A nanobody against a Bacillales DUF4258 domain-containing protein

The starting design is a 120-residue nanobody that lies against the C-terminal region of a DUF4258 domain-containing protein from Bacillales, using all three CDRs and part of its framework. Both the structures and the binding outcomes described here come from computational prediction, not from measurement.

Target sequence: MVKNPGVKVDWSNVSDHGMQRLEQRGVSEAEVNSWVKNGKALEQNGGSKWLYVTKQGAAVVAKDGTLVTVIPAANYDANMWSTVTRLFGSK

Starting design: QVQLVETGGGLVQAGGSLRLSCAASGNISSIESMGWFRQAPGKQRELVAAIFRNGDTMYADSVKGRFTISRDNTKGSVYLQMNSLKPEDTAVYYCAAIVLERDGTYHDYWGRGTQVTVSS

This is the structural model for those sequences.
């Protein structure tokens, strides 16, 4: 877990699929930016991507700012909920 | 090992209320969080609410202000108070728990679910 790795989402490069998923889930750019700013960052794929986790939702962002995945808390599966429990729930 | 049993589901009119209960048994001292998930036919299972050992809670946006998760520390029970119910809340509701095992790994345990049906 690395706090505050300095990555920001580059909204100019969000794919049509990425925009469609945001719209389908009712998730705003501001919400995603908040998760990236305030979430706990977990390294992914050998360091090429970061998973930012909050109790409200999570985002996967590549080091170049590309938004890969958005997961509102309602879409958390058991693995994500276990991760949230490990990061936020014990203390 | 943890066993979870849900009760309190049923048929209710839109605008009504239900209270779901989840009784945990077994190694309950190792539970780190408990929560409620729901699944409607043809849809993915979704998190509804969770409560953590430290007392913090989380809620899906669609239920905030209407649903309240709570815990009875003396019984190892978790409850979901569901108010202002809507037809879209119709689903099977599952109680679940995250347990920190002795080997330091986290495991999820699930109840069998209870049906909630909200008619218009």
């Amino acid at each position: 877990m690395v706090k505050n790795p300095g990555v920001k989402v580059d909204w100019s490069n969000v794919s049509d699929h990425g925009m469609q998923r945001l719209e389908q889930r009712g998730v705003s750019e501001a919400e995603v930016n908040s998760w990236v700013k305030n979430g706990k960052a977990l390294e992914q794929n050998g360091g090429s991507k970061w998973l930012y986790v909050t109790k409200q939702g999570a985002a996967v962002v590549a080091k170049d700012g590309t938004l890969v995945t958005v997961i509102p808390a309602a879409n958390y599966d058991a693995n994500m909920w276990s991760t949230v429990t490990r990061l936020f729930g014990s203390k | 090992q943890v066993q979870l049993v849900e009760t309190g589901g049923g048929l209710v009119q839109a605008g009504g209320s239900l209270r779901l209960s989840c009784a945990a048994s077994g190694n309950i001292s190792s539970i780190e969080s408990m929560g409620w998930f729901r699944q409607a036919p043809g849809k993915q299972r979704e998190l509804v609410a969770a409560i953590f050992r430290n007392g913090d809670t989380m809620y899906a946006d669609s239920v905030k202000g209407r649903f309240t998760i709570s815990r009875d520390n003396t019984k190892g029970s978790v409850y979901l108070q569901m108010n202002s119910l809507k037809p879209e809340d119709t689903a099977v509701y599952y109680c679940a728990a995250i347990v920190l095992e002795r080997d330091g790994t986290y495991h999820d345990y699930w109840g069998r679910g209870t049906q909630v049906t909200v008619s218009s």

Numbering is sequential along each chain and follows no antibody scheme. Binder Ser33 hydrogen-bonds to target Trp81 and Thr85, and binder Phe37, Ala50, Ala96 and Ile98 also lie against that tryptophan. In CDR2, Phe52 covers target Val84, Thr85 and Gly89, Asn54 hydrogen-bonds to the target's C-terminal backbone, Asp56 forms a salt bridge with target Lys55, and Met58 rests on target Tyr76. Binder Leu47 and Ala60 meet target Ala74, and binder Tyr106 meets target Arg86. Each variant makes its substitutions in the running best, initially the starting design.

With histidine in place of Glu32 and tyrosine in place of Gly35, the binder is predicted to associate about as readily as the running best. Both original CDR1 residues only graze the target. The variant adopts a different pose, with His32 against target Asn75 and Asp77, hydrogen-bonded to the Asn75 backbone, and Tyr35 against target Met19. It therefore says little about whether the original pose has room for these side chains, and neither is kept.

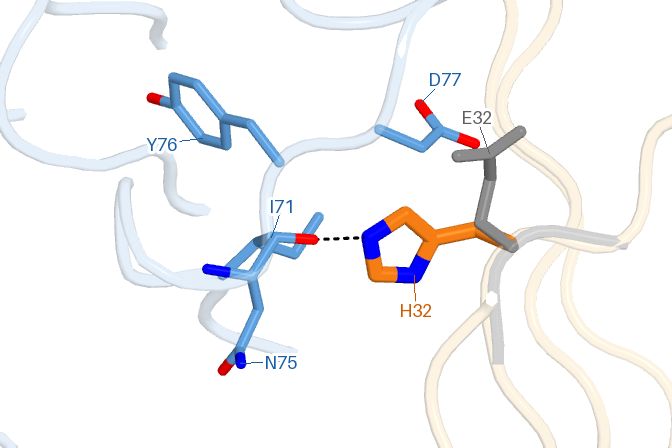
His32 in place of Glu32 near target Ile71, Asn75, Tyr76 and Asp77, with the old binder laid onto the new pose (old side chain gray, new one orange, target residues blue). The close-ups each come from a single predicted structure, whose polar contacts are dashed; the discussion ignores those that don't recur across predictions.

Owing to valine in place of Ser33, the modelled complex weakens greatly. No reliable pose emerges. Valine has no hydroxyl to reproduce the serine's hydrogen bonds to target Trp81 and Thr85, and its branched side chain may also crowd them.

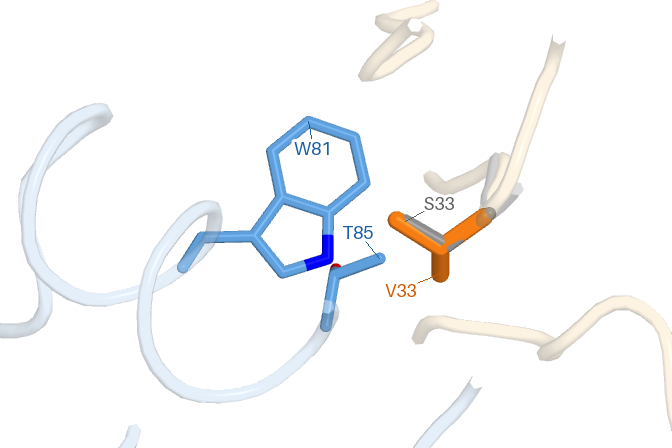
Val33 in place of Ser33 beside target Trp81 and Thr85, with the variant laid onto the earlier design's pose.

With leucine in place of Gly35, the predicted grip on the target loosens. Leucine presses on target Trp81, which glycine only brushes. Binder Leu47 and Met58 also reach that ring, but Ser33 and Ala50 lose their packing against it and Met58 leaves target Tyr76. The added bulk seems to displace existing contacts.

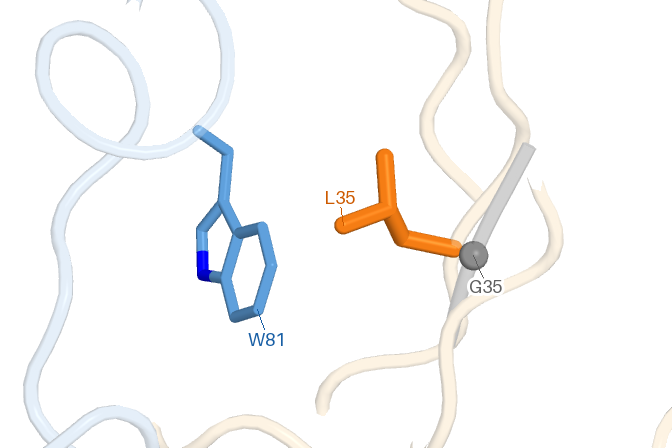
Leu35 in place of Gly35, shown with target Trp81.

With valine in place of Ala96 and tyrosine in place of Ala97, predicted recognition is far poorer than in the running best. Ala96 lies against target Trp81 and Ala97 skims it, whereas neither replacement holds a steady target contact. Binder Phe52 and Met58 now meet the tryptophan, Asn54 loses its hydrogen bonds to target Phe88 and Gly89, and Ala60 leaves target Ala74. This suggests that the interface shifts to make room.

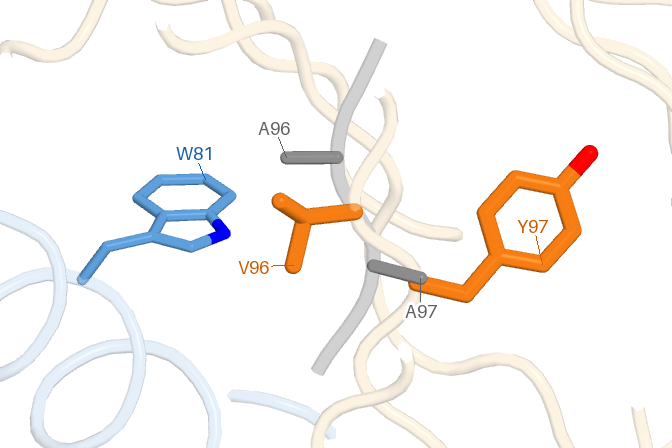
Val96 and Tyr97 in place of Ala96 and Ala97, shown with target Trp81.

The variant with lysine in place of Gly35 performs far worse than the running best in the predictions. It has no dependable pose. A long, charged side chain beside target Trp81 would probably be both cramped and poorly solvated, problems that glycine avoids.

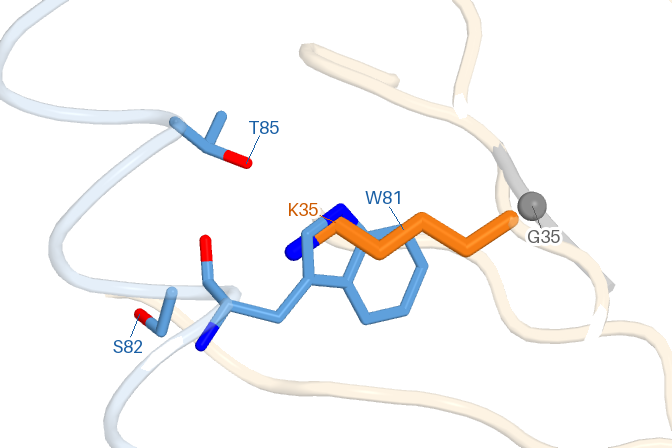
Lys35 in place of Gly35 near target Trp81, Ser82 and Thr85, with the variant laid onto the earlier design's pose.

With leucine in place of Ala96, the binder is expected to associate much less readily. Its placement on the target becomes uncertain. Alanine's methyl group already reaches target Trp81, so a larger side chain, even a hydrophobic one, probably takes space the ring needs.

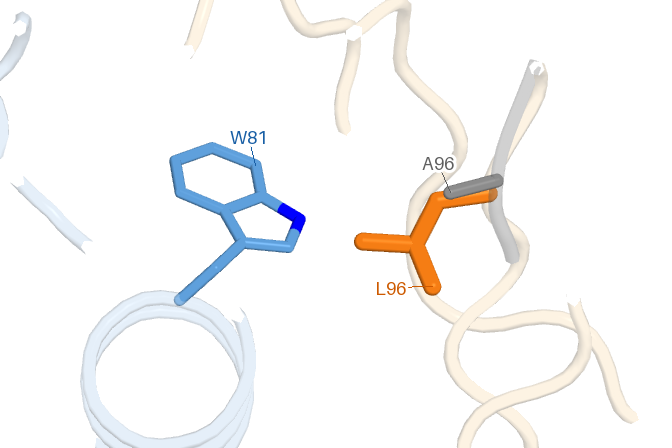
Leu96 in place of Ala96, shown with target Trp81.

Owing to proline in place of Ser33 and valine in place of Phe52, the predicted complex weakens sharply. No convincing pose is found. Proline removes the hydroxyl that bonds to target Trp81 and Thr85, and valine offers less surface to target Val84, Thr85 and Gly89. Either could be responsible.

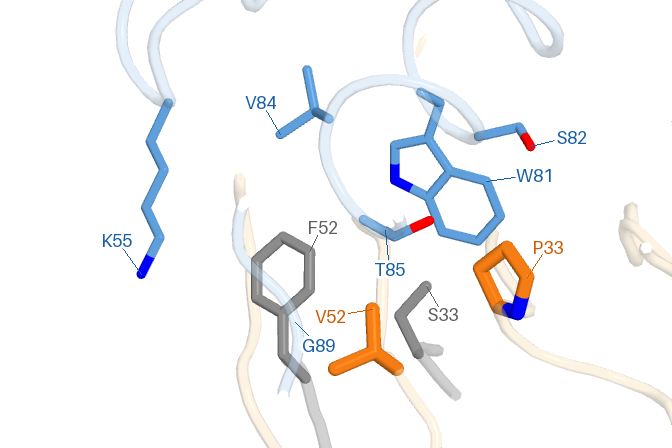
Pro33 and Val52 in place of Ser33 and Phe52, with target Lys55, Trp81, Ser82, Val84, Thr85 and Gly89.

With proline in place of Phe52 and arginine in place of Tyr106, the modelled grip loosens severely. The pose is again unresolved. Proline removes the ring covering target Val84 and Thr85 and may distort CDR2, while arginine would bring a like charge toward target Arg86. Their effects cannot be separated.

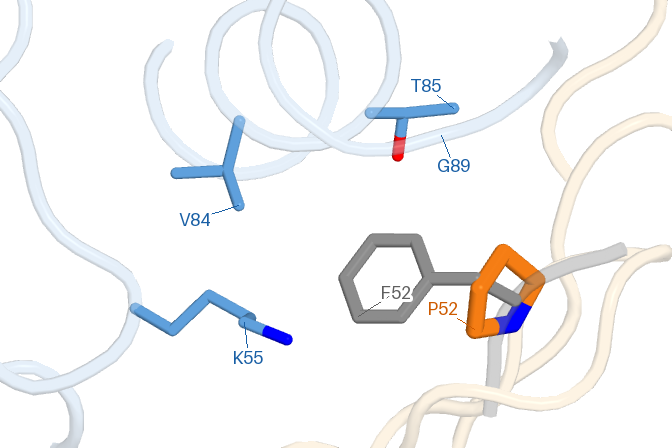
Pro52 in place of Phe52, with target Lys55, Val84, Thr85 and Gly89.

With alanine in place of Asp108, predicted recognition improves over the running best. Both residues have only a glancing contact with target Ala78, though binder Leu47 now reaches target Trp81 and binder Asn54 settles against target Gly89. The contacts at position 108 do not explain the gain; removing a charge from the edge of a nonpolar patch is one possible reason. This variant becomes the running best.

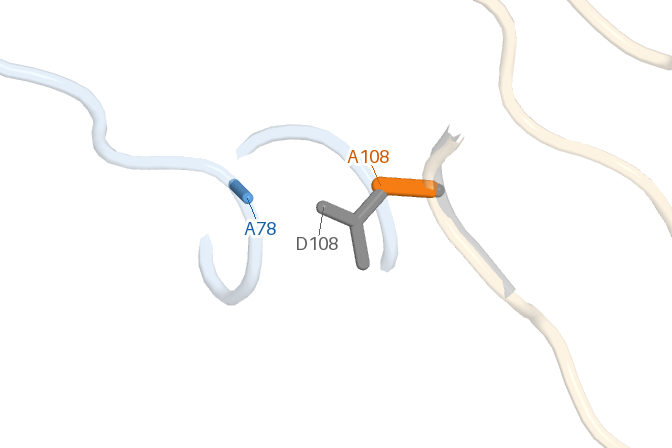
Ala108 in place of Asp108, shown with target Ala78.

The variant with isoleucine in place of Phe52 and glutamine in place of Arg53 is predicted to perform worse than the running best. Isoleucine meets target Phe88 but gives up Val84, Thr85 and Gly89, and glutamine loses the arginine's faint contact with that glycine. Binder Met58 picks up target Val84, but binder Asn54 comes away from Gly89. CDR2 appears to hold the target's C-terminal end less closely.

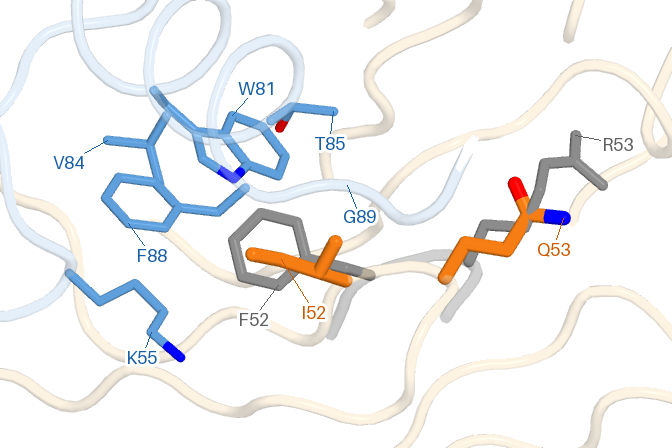
Ile52 and Gln53 in place of Phe52 and Arg53, with target Lys55, Trp81, Val84, Thr85, Phe88 and Gly89.

With alanine in place of Ser33 and tyrosine in place of Ala96, the binder is computed to associate far less readily. No pose can be trusted. The pair removes a hydrogen-bonding hydroxyl and adds a large ring beside target Trp81. Given the result with leucine at position 96, crowding alone might account for this.

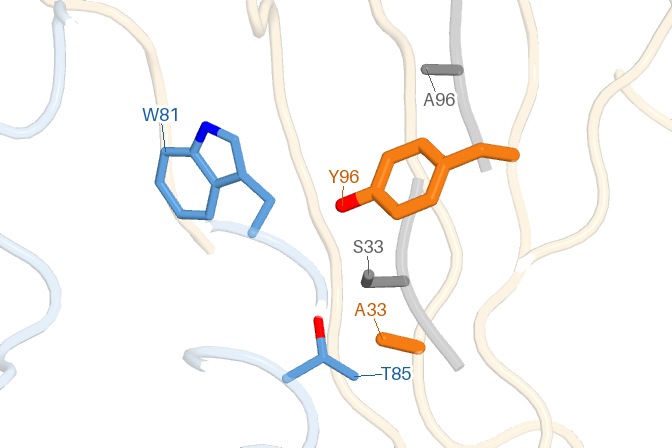
Ala33 and Tyr96 in place of Ser33 and Ala96, with target Trp81 and Thr85.

Owing to alanine in place of Ser33 and tyrosine in place of Phe52, the modelled complex weakens. Alanine still fits against target Trp81 and Thr85 but cannot hydrogen-bond to them. Tyrosine keeps the phenylalanine's contacts, reaches target Lys55 and makes its own hydrogen bond to Trp81. Binder Met58 gains target Ala73, but binder Asn54 loses its bonds to target Phe88 and Gly89. The new contacts apparently do not make up for the losses.

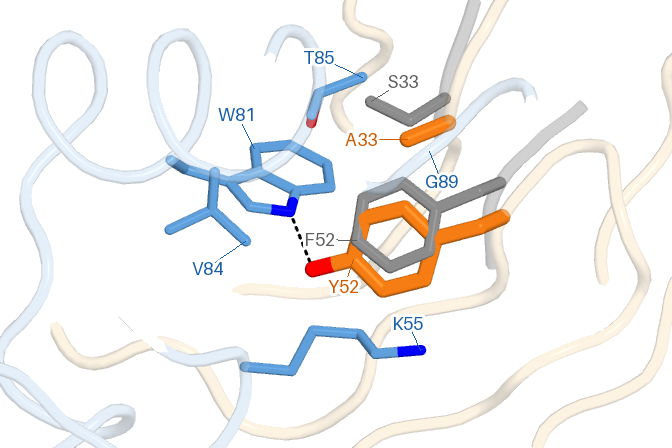
Ala33 and Tyr52 in place of Ser33 and Phe52, with target Lys55, Trp81, Val84, Thr85 and Gly89.

With phenylalanine in place of Ser33 and arginine in place of Met58, the predicted grip loosens greatly. The binder finds no well-defined position. Phenylalanine is probably too large for the serine's spot beside target Trp81, and arginine puts a positive charge where methionine touches target Lys55 and Tyr76. Both are plausible causes.

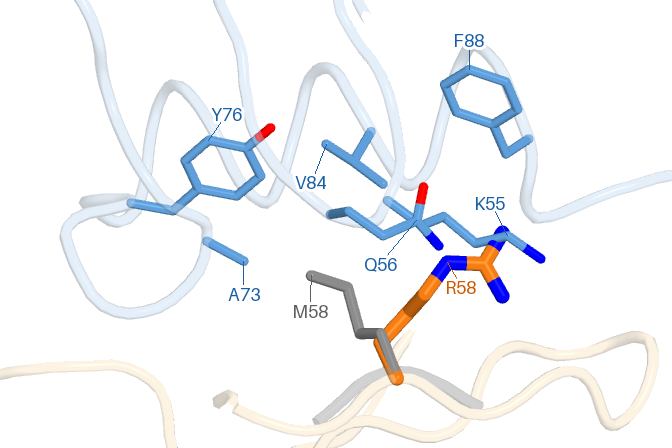
Arg58 in place of Met58 near target Lys55, Gln56, Ala73, Tyr76, Val84 and Phe88, with the variant laid onto the earlier design's pose.

With aspartate in place of Asn54 and leucine in place of Asp56, modelled recognition is much poorer. Asp54 takes over the salt bridge to target Lys55, and Leu56 rests against that lysine, but the asparagine's hydrogen bonds to target Phe88 and Gly89 are gone. Binder Leu47 also loses target Ala74 and Trp81, despite new contacts from binder Phe37 and Trp110 to target Ala78 and from binder Asp61 to Ala74. A salt bridge alone does not seem enough to hold the original arrangement.

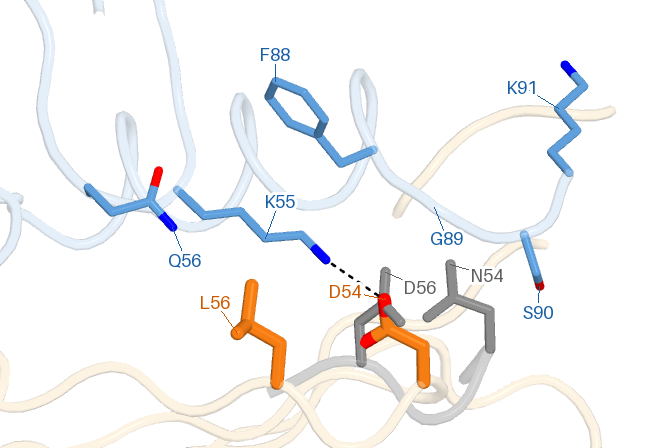
Asp54 and Leu56 in place of Asn54 and Asp56, with target Lys55, Gln56, Phe88, Gly89, Ser90 and Lys91.

The variant with glutamate in place of Phe52 and tyrosine in place of Ile98 fares far worse than the running best in the predictions. It yields no credible pose. Glutamate brings charge to the largely nonpolar surface around target Val84, and tyrosine may be too bulky for the isoleucine's place against target Trp81, Ser82 and Thr85.

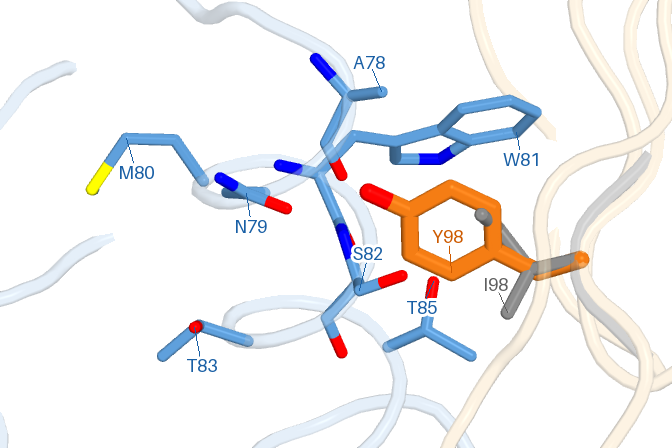
Tyr98 in place of Ile98 near target Ala78, Trp81, Ser82 and Thr85, with the variant laid onto the earlier design's pose.

With leucine in place of both Phe52 and Ile98, the binder is predicted to associate more readily than the running best. Leu52 keeps target Thr85 and Gly89 and trades Val84 for Phe88, while Leu98 keeps target Trp81 and Ser82 but releases Thr85. Binder Met58 takes up target Val84, Tyr106 gains target Ser82, and Leu47 trades target Trp81 for Ala73. The hydrogen bonds from binder Ser33 to Thr85 and from binder Asn54 to Gly89 are lost. Better nonpolar fit may outweigh those losses, though neither leucine can be credited alone. Both are carried forward with Ala108 as the running best.

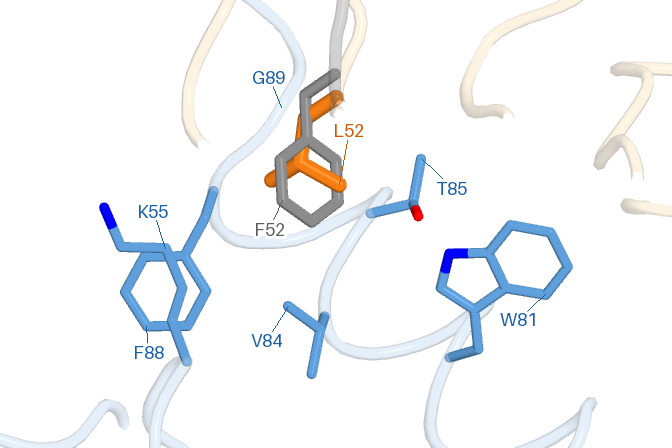
Leu52 in place of Phe52, with target Lys55, Trp81, Val84, Thr85, Phe88 and Gly89.

With arginine in place of Met34 and valine in place of Ala97, the modelled complex holds about as well as before. Old and new residues alike only skim target Trp81, and binder Leu52 loses target Thr85. These side chains probably point away from the interface. Neither substitution is kept.

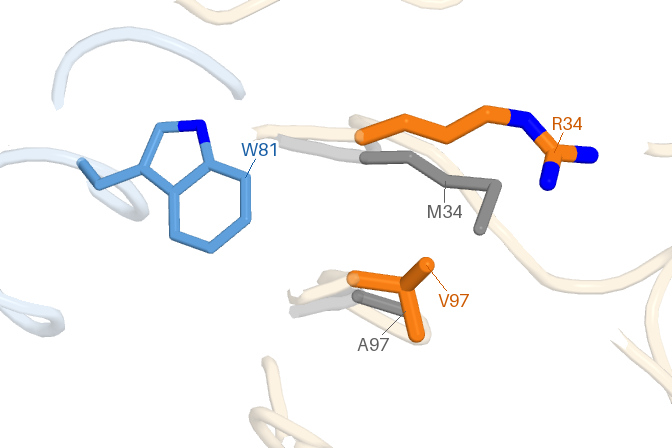
Arg34 and Val97 in place of Met34 and Ala97, shown with target Trp81.

With valine in place of Ala97 alone, the predicted grip neither tightens nor loosens appreciably. Contact with target Trp81 stays marginal. Binder Ser33 regains its hydrogen bond to target Thr85, while binder Leu52 leaves that threonine and binder Asn54 leaves target Gly89. These small shifts seem to cancel, and the running best stands.

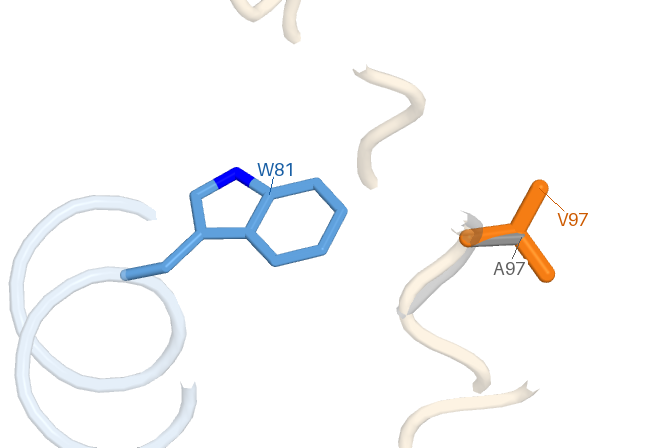
Val97 in place of Ala97, shown with target Trp81.

The best design overall carries Leu52, Leu98 and Ala108. It is predicted to bind better than the starting design, with moderate confidence in the modelled interface.

Final design: QVQLVETGGGLVQAGGSLRLSCAASGNISSIESMGWFRQAPGKQRELVAAILRNGDTMYADSVKGRFTISRDNTKGSVYLQMNSLKPEDTAVYYCAALVLERDGTYHAYWGRGTQVTVSS

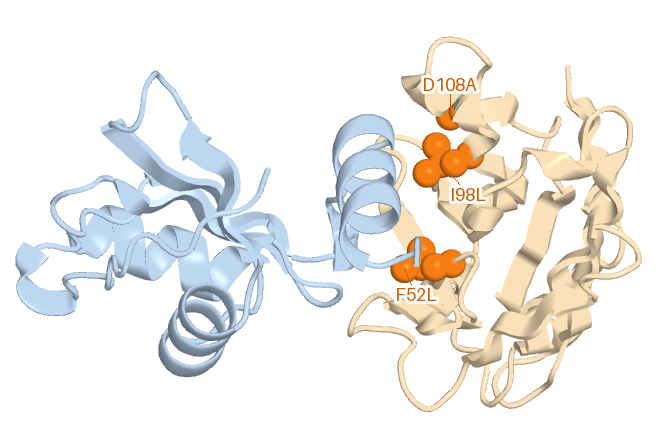
The whole final complex, with the target pale blue, the binder pale orange and the side chains that differ from the start as orange spheres.

Against this target, the predictions favor a close-fitting, mostly nonpolar pocket for Trp81. On the binder, that means a small hydrogen-bonding serine at position 33, glycine at 35 and alanine at 96, with Phe37, Ala50 and an aliphatic residue at 98 completing the pocket. They favor a hydrophobic residue at position 52 against target Thr85, Phe88 and Gly89, with leucines at 52 and 98 the best pairing tried, and alanine over aspartate at 108. The best model also retains binder Asn54 bonded to the target Phe88 backbone, Asp56 paired with target Lys55, Met58 against target Tyr76 and Val84, Leu47 along target Ala73 and Ala74, and Tyr106 against target Arg86.

The predictions disfavor valine at binder position 33, leucine or lysine at 35 and leucine at 96, all likely to crowd the tryptophan. Proline or glutamate at 52, arginine at 58 or 106, tyrosine at 98 and changes at 54 and 56 also look best avoided, though each was tried only alongside another substitution.